A surface rich in proline and glycine offers few side chains for hydrogen bonding, so a binder must fit against shallow nonpolar patches and find partners for exposed backbone groups. This site, on an Smr domain-containing protein from Alphaproteobacteria, adds a further complication: basic residues flank those patches.

Target sequence: MDVSQVFDLNGKGAVEALALVEAALQEQRRDEEVKLWFKFDPPQPGGGETLFQPVGRRLRDAIKHGHAVRAMPAQGGGWIVRLAAKVR

Starting design, an 88-residue minibinder: GPEEFRELMKILARSPDEEDQEILILLVADVVEDAPEEELEEWIDVFKDALEEAKKAGLLWMIQVLEWAIDRNKEEIEEQKKKKKKKQ

Folding the sequences together gives this model.
Amino acid sequence: MDVSQVFDLNGKGAVEALALVEAALQEQRRDEEVKLWFKFDPPQPGGGETLFQPVGRRLRDAIKHGHAVRAMPAQGGGWIVRLAAKVR
Amino acid sequence: GPEEFRELMKILARSPDEEDQEILILLVADVVEDAPEEELEEWIDVFKDALEEAKKAGLLWMIQVLEWAIDRNKEEIEEQKKKKKKKQ
């Protein structure tokens, strides 16, 4: 997995995690596509809900609006997202 | 087609092996992105069989991934219905 940056979201609530996701999506000055890993632990027995659905929904919206190319679950937990290259 | 993958996805869905889990995630992600409209309901059926295997094996991450895939195919079916109604 050739990931440009990892954002560890463990220990964050949904509001804070989504703010970090939004900031990462807005930081778009790059010459080529990049892969980001929004990382959080997979679900555990008795562990309650994870960030999987709220982060996934935000990334889905990003794809629909042309900010991201693709998002998929990450093997180590969380989401892998591919952002399109952006030229100023 | 979907039926050709039914047994493979069941095998992968119950496997505790990290490499098998990565293969399942990649296959599921490709289907969610690329499946033609006429296959969407059959893929949901295939994913439901795999989901039952993941549940039997207690693999919470695979359960979450498969539930996501099912929901994405259901959403796509509903979006296609809306497009056909607007066209008519």

All structures and binding outcomes here are computed from predicted interfaces, and none is measured. The binder's helix 2 lies along the target strand bearing R70, M72 and P73 and reaches the loop at Q75. Helix 4 runs from the target's P42–P45 loop past F52 to R60. Each candidate carries one swap and is compared with the parent, the best design so far.

## Candidate 1: E18->D

Owing to E18->D, the complex is predicted to weaken. In the parent, the backbone of E18 in helix 2 hydrogen-bonds to target Q75, whereas D18 makes no lasting contact. Binder I25 and L26 also leave target P73 and M72, although E33 gains a salt bridge to target R70 and E22 trades its backbone bond with Q75 for a bond to the G76 backbone. Aspartate favors helices less than glutamate and may unsettle this segment.

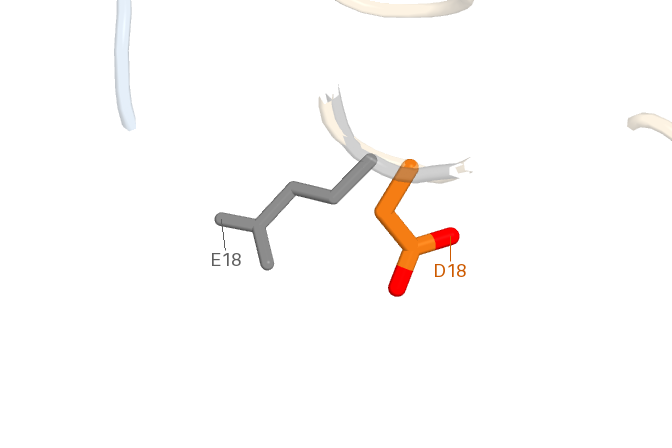
E18->D, with the old binder laid onto the new pose, the old side chain gray and the new one orange; no target residue, blue in close-ups, is near enough to draw. Each close-up shows one of several predicted models, with close polar atoms joined by dashes; the description keeps to bonds found in a majority of the models.

## Candidate 2: K85->A

For K85->A, the prediction is that binding holds. Neither lysine nor alanine at this position near the end of helix 4 stays in contact with the target, which probably explains the indifference. The parent is retained.

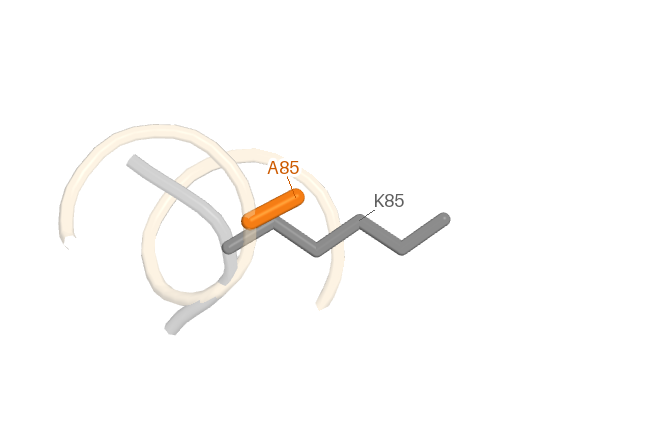
K85->A, with no target residue near enough to draw.

## Candidate 3: Q64->F

As for Q64->F, the binder is expected to bind far worse. Q64, in helix 4, rests against target P43 and F52, but the phenylalanine variant cannot be placed reliably on the target. These nonpolar neighbors might seem to invite a ring, yet the space may be too tight for a rigid, bulky one.

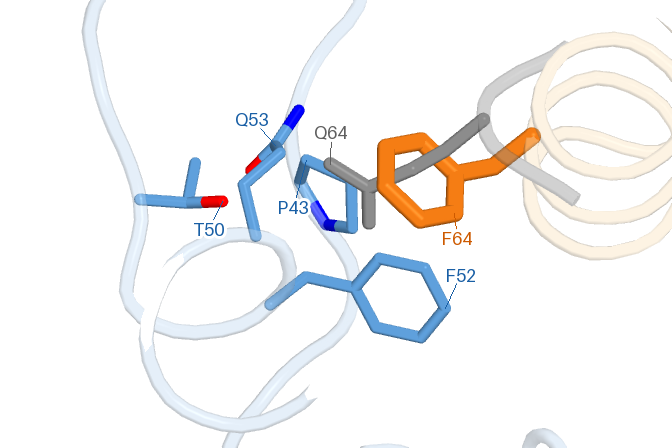
Q64->F with target P43, T50, F52 and Q53.

## Candidate 4: E75->Y

The E75->Y variant is modelled as binding much less strongly than the parent. Binder E75, in helix 4, only grazes target R60. Tyrosine lies against that arginine, while the backbone of binder E22 loses its bond to target Q75. The added contact would predict a gain, so the likelier cause is removal of a negative charge beside a basic patch.

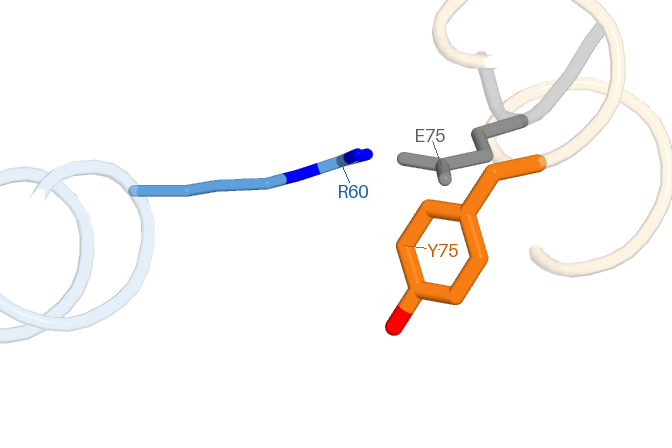
E75->Y with target R60.

## Candidate 5: E22->K

With E22->K, the predicted complex weakens. E22, in helix 2, lies against target Q75 and bonds to it through the backbone, whereas K22 hardly reaches it. Binder L26 also leaves target M72, and binder W61 loses its bond to the A74 backbone. A long, positive side chain appears to sit poorly beside this loop.

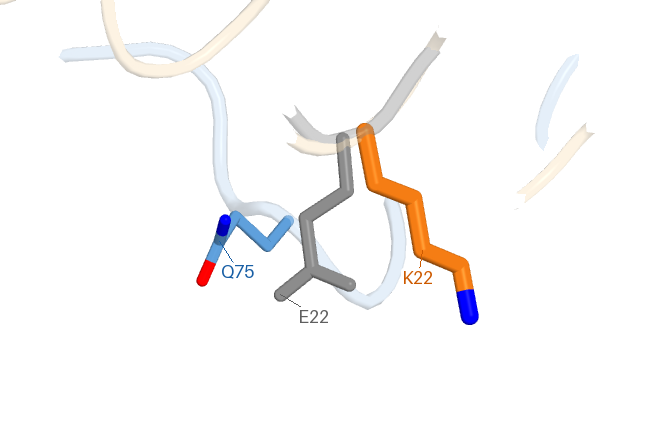
E22->K with target Q75, the old binder laid onto the new pose.

## Candidate 6: E79->Q

The computed consequence of E79->Q is that binding holds, and the parent stays. Glutamine gives up the salt bridges from this helix 4 position to target R60 and K64, and the E22 backbone bond to target Q75 disappears. Binder E75, however, now pairs with target K64. One acid may be covering for its neighbor.

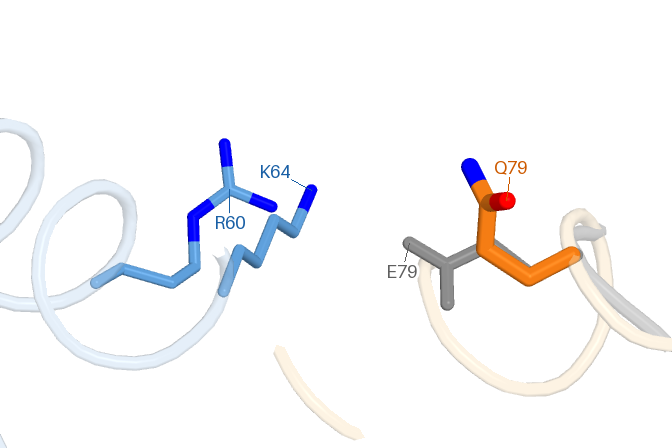
E79->Q with target R60 and K64.

## Candidate 7: L60->Q

As for L60->Q, the binder ends up with worse predicted binding. Binder L60, in helix 4, covers P43, Q44 and P45 of the target loop. Glutamine keeps the prolines but loses Q44, and its polar amide is probably a poorer match for proline rings than leucine's branched hydrocarbon.

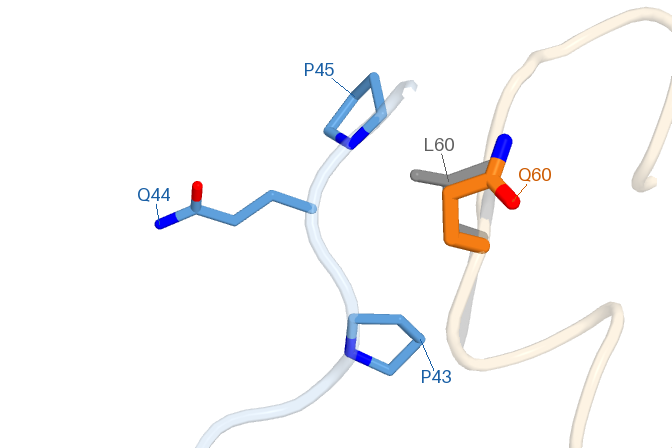
L60->Q with target P43, Q44 and P45.

## Candidate 8: R72->K

The R72->K variant is predicted to bind far less strongly than the parent. Binder R72, in helix 4, lies against target R60 despite their like charges, and with lysine no dependable pose emerges. The swap conserves charge, so shape may matter: flat guanidinium groups can stack on one another, which lysine's ammonium group cannot imitate.

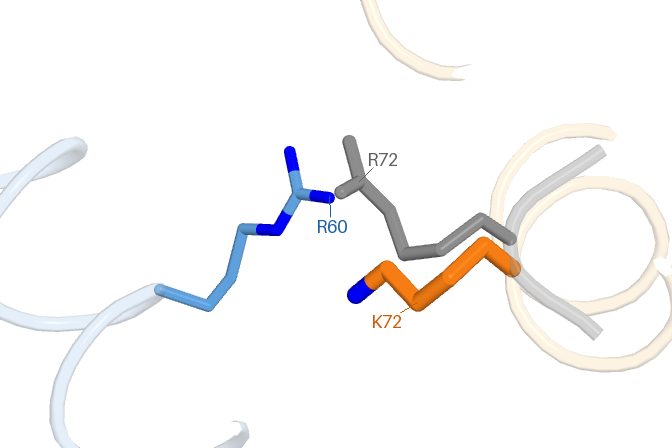
R72->K with target R60.

## Candidate 9: I25->K

Owing to I25->K, the modelled complex weakens sharply. I25, in helix 2, sits on target P73, and the lysine variant has no well-defined bound position. A charge against this nonpolar ring would plausibly have to shed water without gaining a partner.

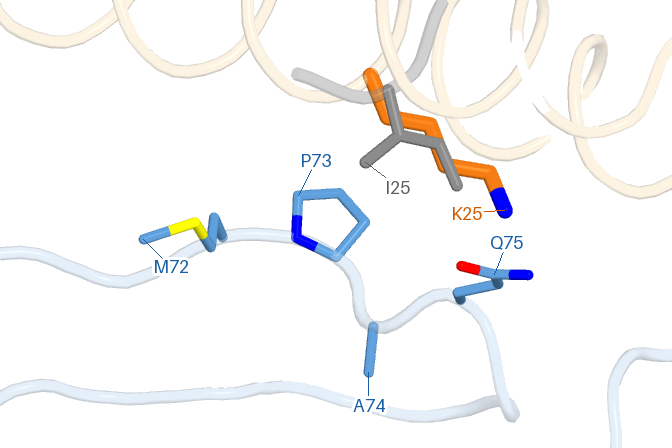
I25->K with target M72, P73, A74 and Q75.

## Candidate 10: Q64->M

For Q64->M, predicted binding holds, leaving the parent in place. Methionine contacts target P43 and F52 as glutamine does. The E22 backbone bond to target Q75 is lost at no evident cost. Together with the phenylalanine result, this suggests that binder position 64 needs a slender, flexible side chain, whether polar or not.

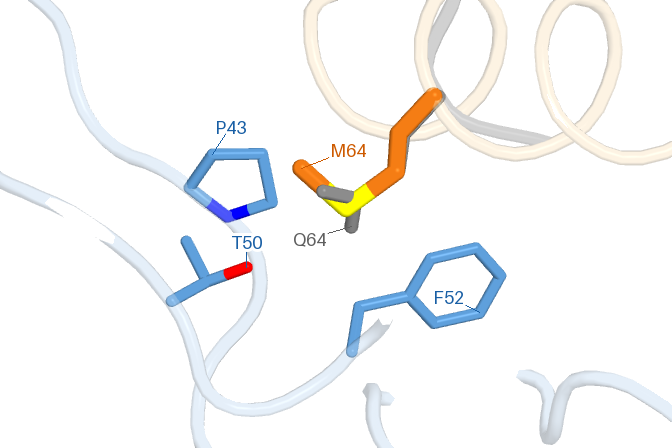
Q64->M with target P43, T50 and F52.

## Candidate 11: L60->E

As for L60->E, the binder is computed to bind worse. Of leucine's contacts with the target's P43–P45 loop, glutamate keeps only P43. Binder E75 gains a salt bridge to target K64, but L26 leaves target M72 and the E22 backbone releases Q75. A carboxylate seems ill suited to covering prolines.

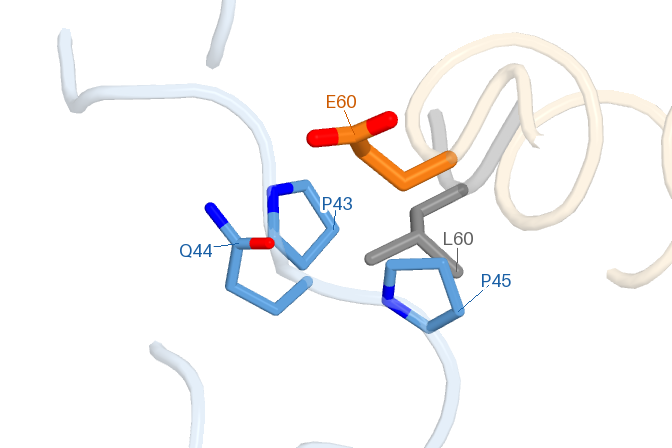
L60->E with target P43, Q44 and P45.

## Candidate 12: Q21->D

The Q21->D variant is expected to bind much less strongly than the parent. Q21, in helix 2, only brushes target Q75, and aspartate loses even that. The larger changes lie elsewhere: binder W61 leaves target F52 and P73, A29 gains contact with P73, and the E22 backbone bond to Q75 goes. Glutamine may help maintain the helix geometry that positions these residues.

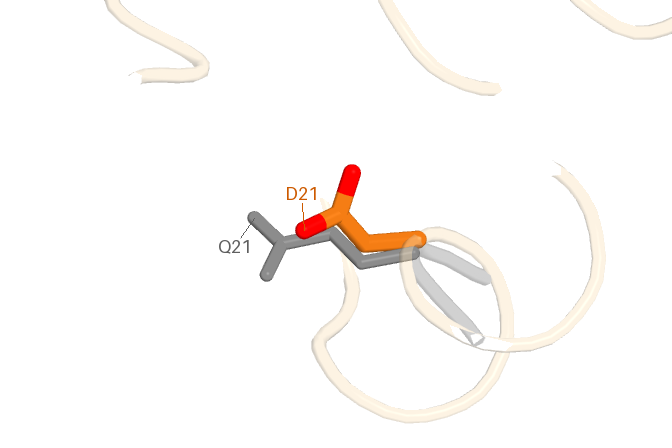
Q21->D, with the old binder laid onto the new pose and no target residue near enough to draw.

## Candidate 13: L60->D

With L60->D, the complex is predicted to weaken. Where leucine covers target P43 through P45, the short, charged aspartate merely skims the prolines. As with glutamine and glutamate, reduced coverage of the loop is the likely cost.

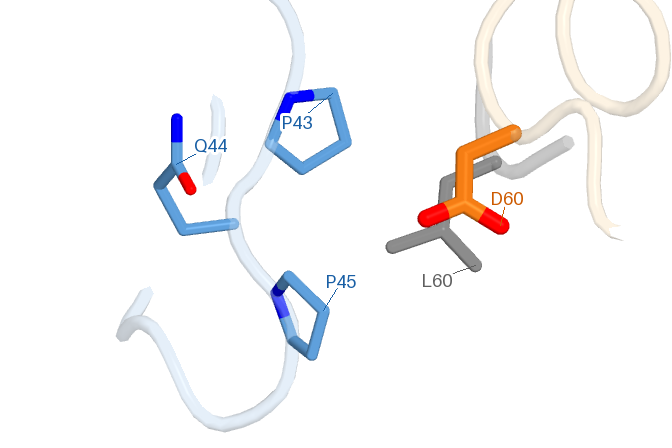
L60->D with target P43, Q44 and P45.

## Candidate 14: Q21->T

The modelled consequence of Q21->T is that binding worsens, though less severely than with aspartate. Threonine also loses the faint contact with target Q75. Again binder W61 leaves target F52 and P73, A29 meets P73 and the E22 backbone bond goes, but here binder V65 gains contact with F52. Both replacements are shorter and less helix-favoring than glutamine, which supports a structural role for Q21.

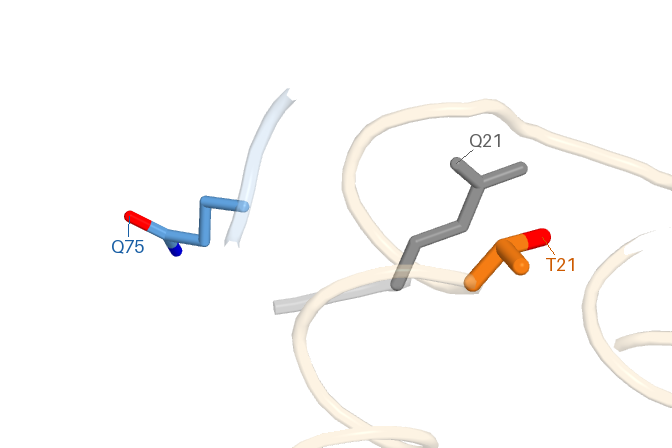
Q21->T with target Q75.

## Candidate 15: E33->Y

As for E33->Y, the binder ends up with better predicted binding. E33, in helix 2, touches only target R70. Tyrosine lies against I63, R70 and A71 and hydrogen-bonds to the A71 backbone. Binder D34 forms a salt bridge with R70, while the E22 backbone bond to Q75 is lost. The gain plausibly comes from a ring that covers nonpolar surface and carries a hydroxyl to the strand. This candidate becomes the parent.

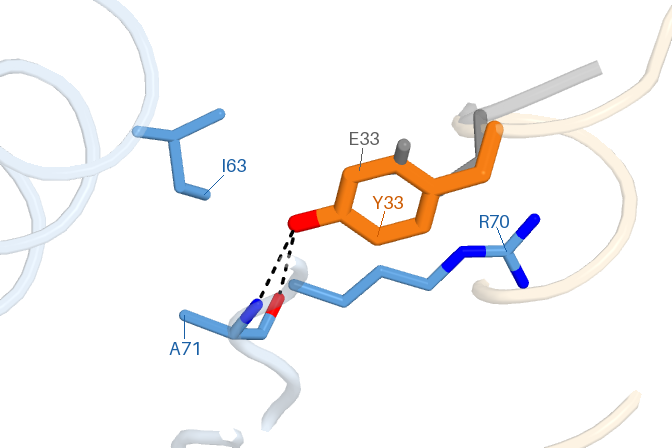
E33->Y with target I63, R70 and A71.

## Candidate 16: E79->P

The E79->P variant is predicted to bind far less strongly than the new parent. Proline loses the salt bridges to target R60 and K64 and makes no lasting contact. Glutamine gave up the same bridges harmlessly in the earlier parent, so the probable cause is distortion of helix 4 by a residue with no backbone NH.

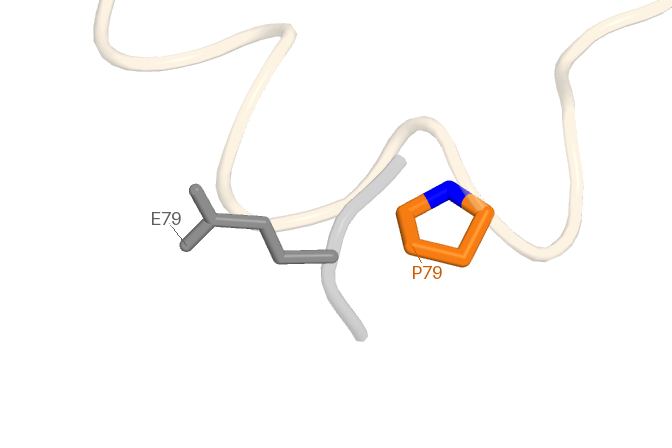
E79->P, with the old binder laid onto the new pose and no target residue near enough to draw.

## Candidate 17: L60->F

Owing to L60->F, the computed complex weakens. Phenylalanine keeps target P43 and P45 but loses Q44. Binder I25 gains contact with target Q75, and E79 loses its salt bridge to target K64. Hydrophobicity alone seems insufficient: every replacement tried loses Q44, suggesting that leucine's shape matters too.

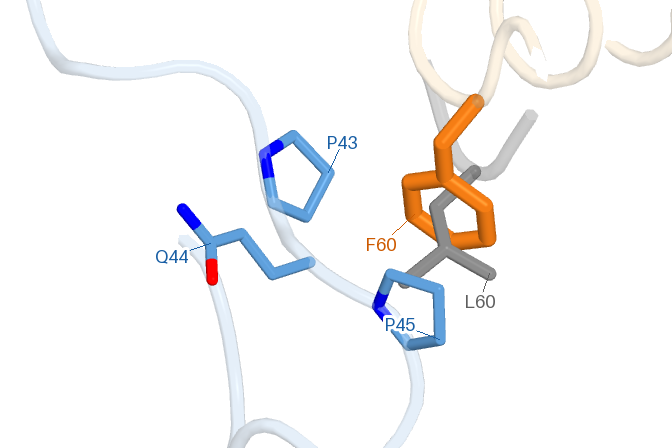
L60->F with target P43, Q44 and P45.

## Candidate 18: W61->Y

For W61->Y, the prediction is that binding improves. In the parent, W61 of helix 4 contacts target P42, P43, F52, P73 and G77. Tyrosine gives up F52 and P73, keeps the rest and hydrogen-bonds to the A74 backbone, a bond that tryptophan makes in the starting design but not in this parent. A smaller ring with a well-placed hydroxyl may suit the gap between the loops better. The swap is carried forward alongside E33->Y.

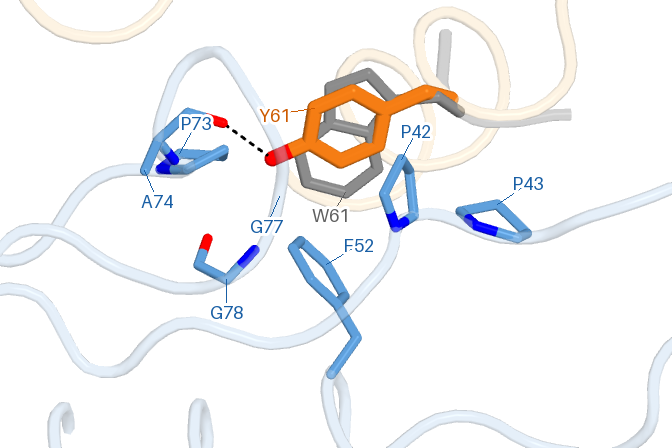
W61->Y with target P42, P43, F52, P73, A74, G77 and G78.

## Candidate 19: E22->S

As for E22->S, the binder is expected to bind about as well as before, and the swap is not adopted. Serine keeps glutamate's contact with target Q75 and adds a hydrogen bond to it, without clear benefit. Given the lysine result, staying against Q75 may matter more than carrying a negative charge.

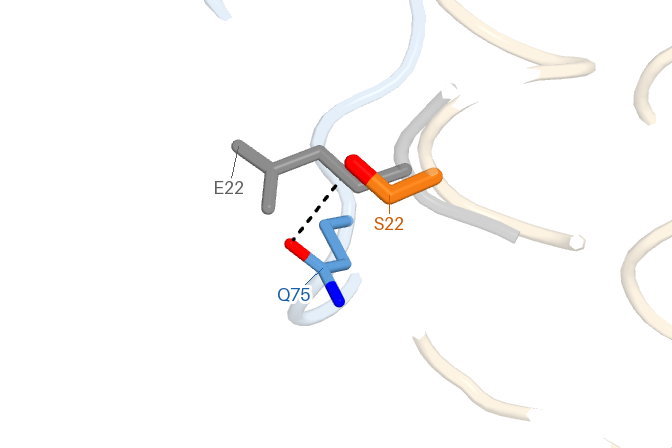
E22->S with target Q75.

## The final design

The best design is candidate 18, which carries E33->Y/W61->Y. It is predicted to bind far better than the starting design, and its interface is modelled with confidence.

Final sequence: GPEEFRELMKILARSPDEEDQEILILLVADVVYDAPEEELEEWIDVFKDALEEAKKAGLLYMIQVLEWAIDRNKEEIEEQKKKKKKKQ

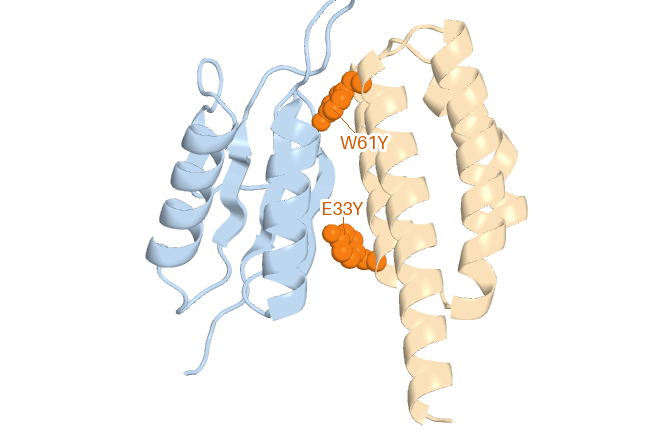
The whole final complex, with the target pale blue, the binder pale orange and the side chains that differ from the start as orange spheres.

## What the target wants from a binder

The predictions favor a largely nonpolar center. Binder I25 and V65 cover target P73, L26 and A29 cover M72, and W68 spans F52, P73 and W79. Of these positions only 25 is varied, so the others are supported by their contacts alone. Leucine is preferred at binder position 60, against the target's P43–P45 loop. Binder position 64, beside target P43 and F52, accepts flexible glutamine or methionine, and in the final model its glutamine also hydrogen-bonds to target T50.

The predicted gains come from tyrosines at binder positions 33 and 61, each combining ring contact with a hydrogen bond to target backbone, at A71 and A74 respectively. At the edges, the models favor binder R72 against target R60, with acids nearby: in the final complex, binder E75 pairs with R60 and D34 with target R70. Binder positions 22, 79 and 85 tolerate serine, glutamine and alanine, respectively.

The predictions argue against lysine at binder positions 22, 25 and 72, polar or aromatic replacements for L60, phenylalanine at 64 and tyrosine at 75. They also disfavor residues that suit helices poorly, even where direct contact is limited or dispensable: aspartate at 18, aspartate or threonine at 21, and proline at 79.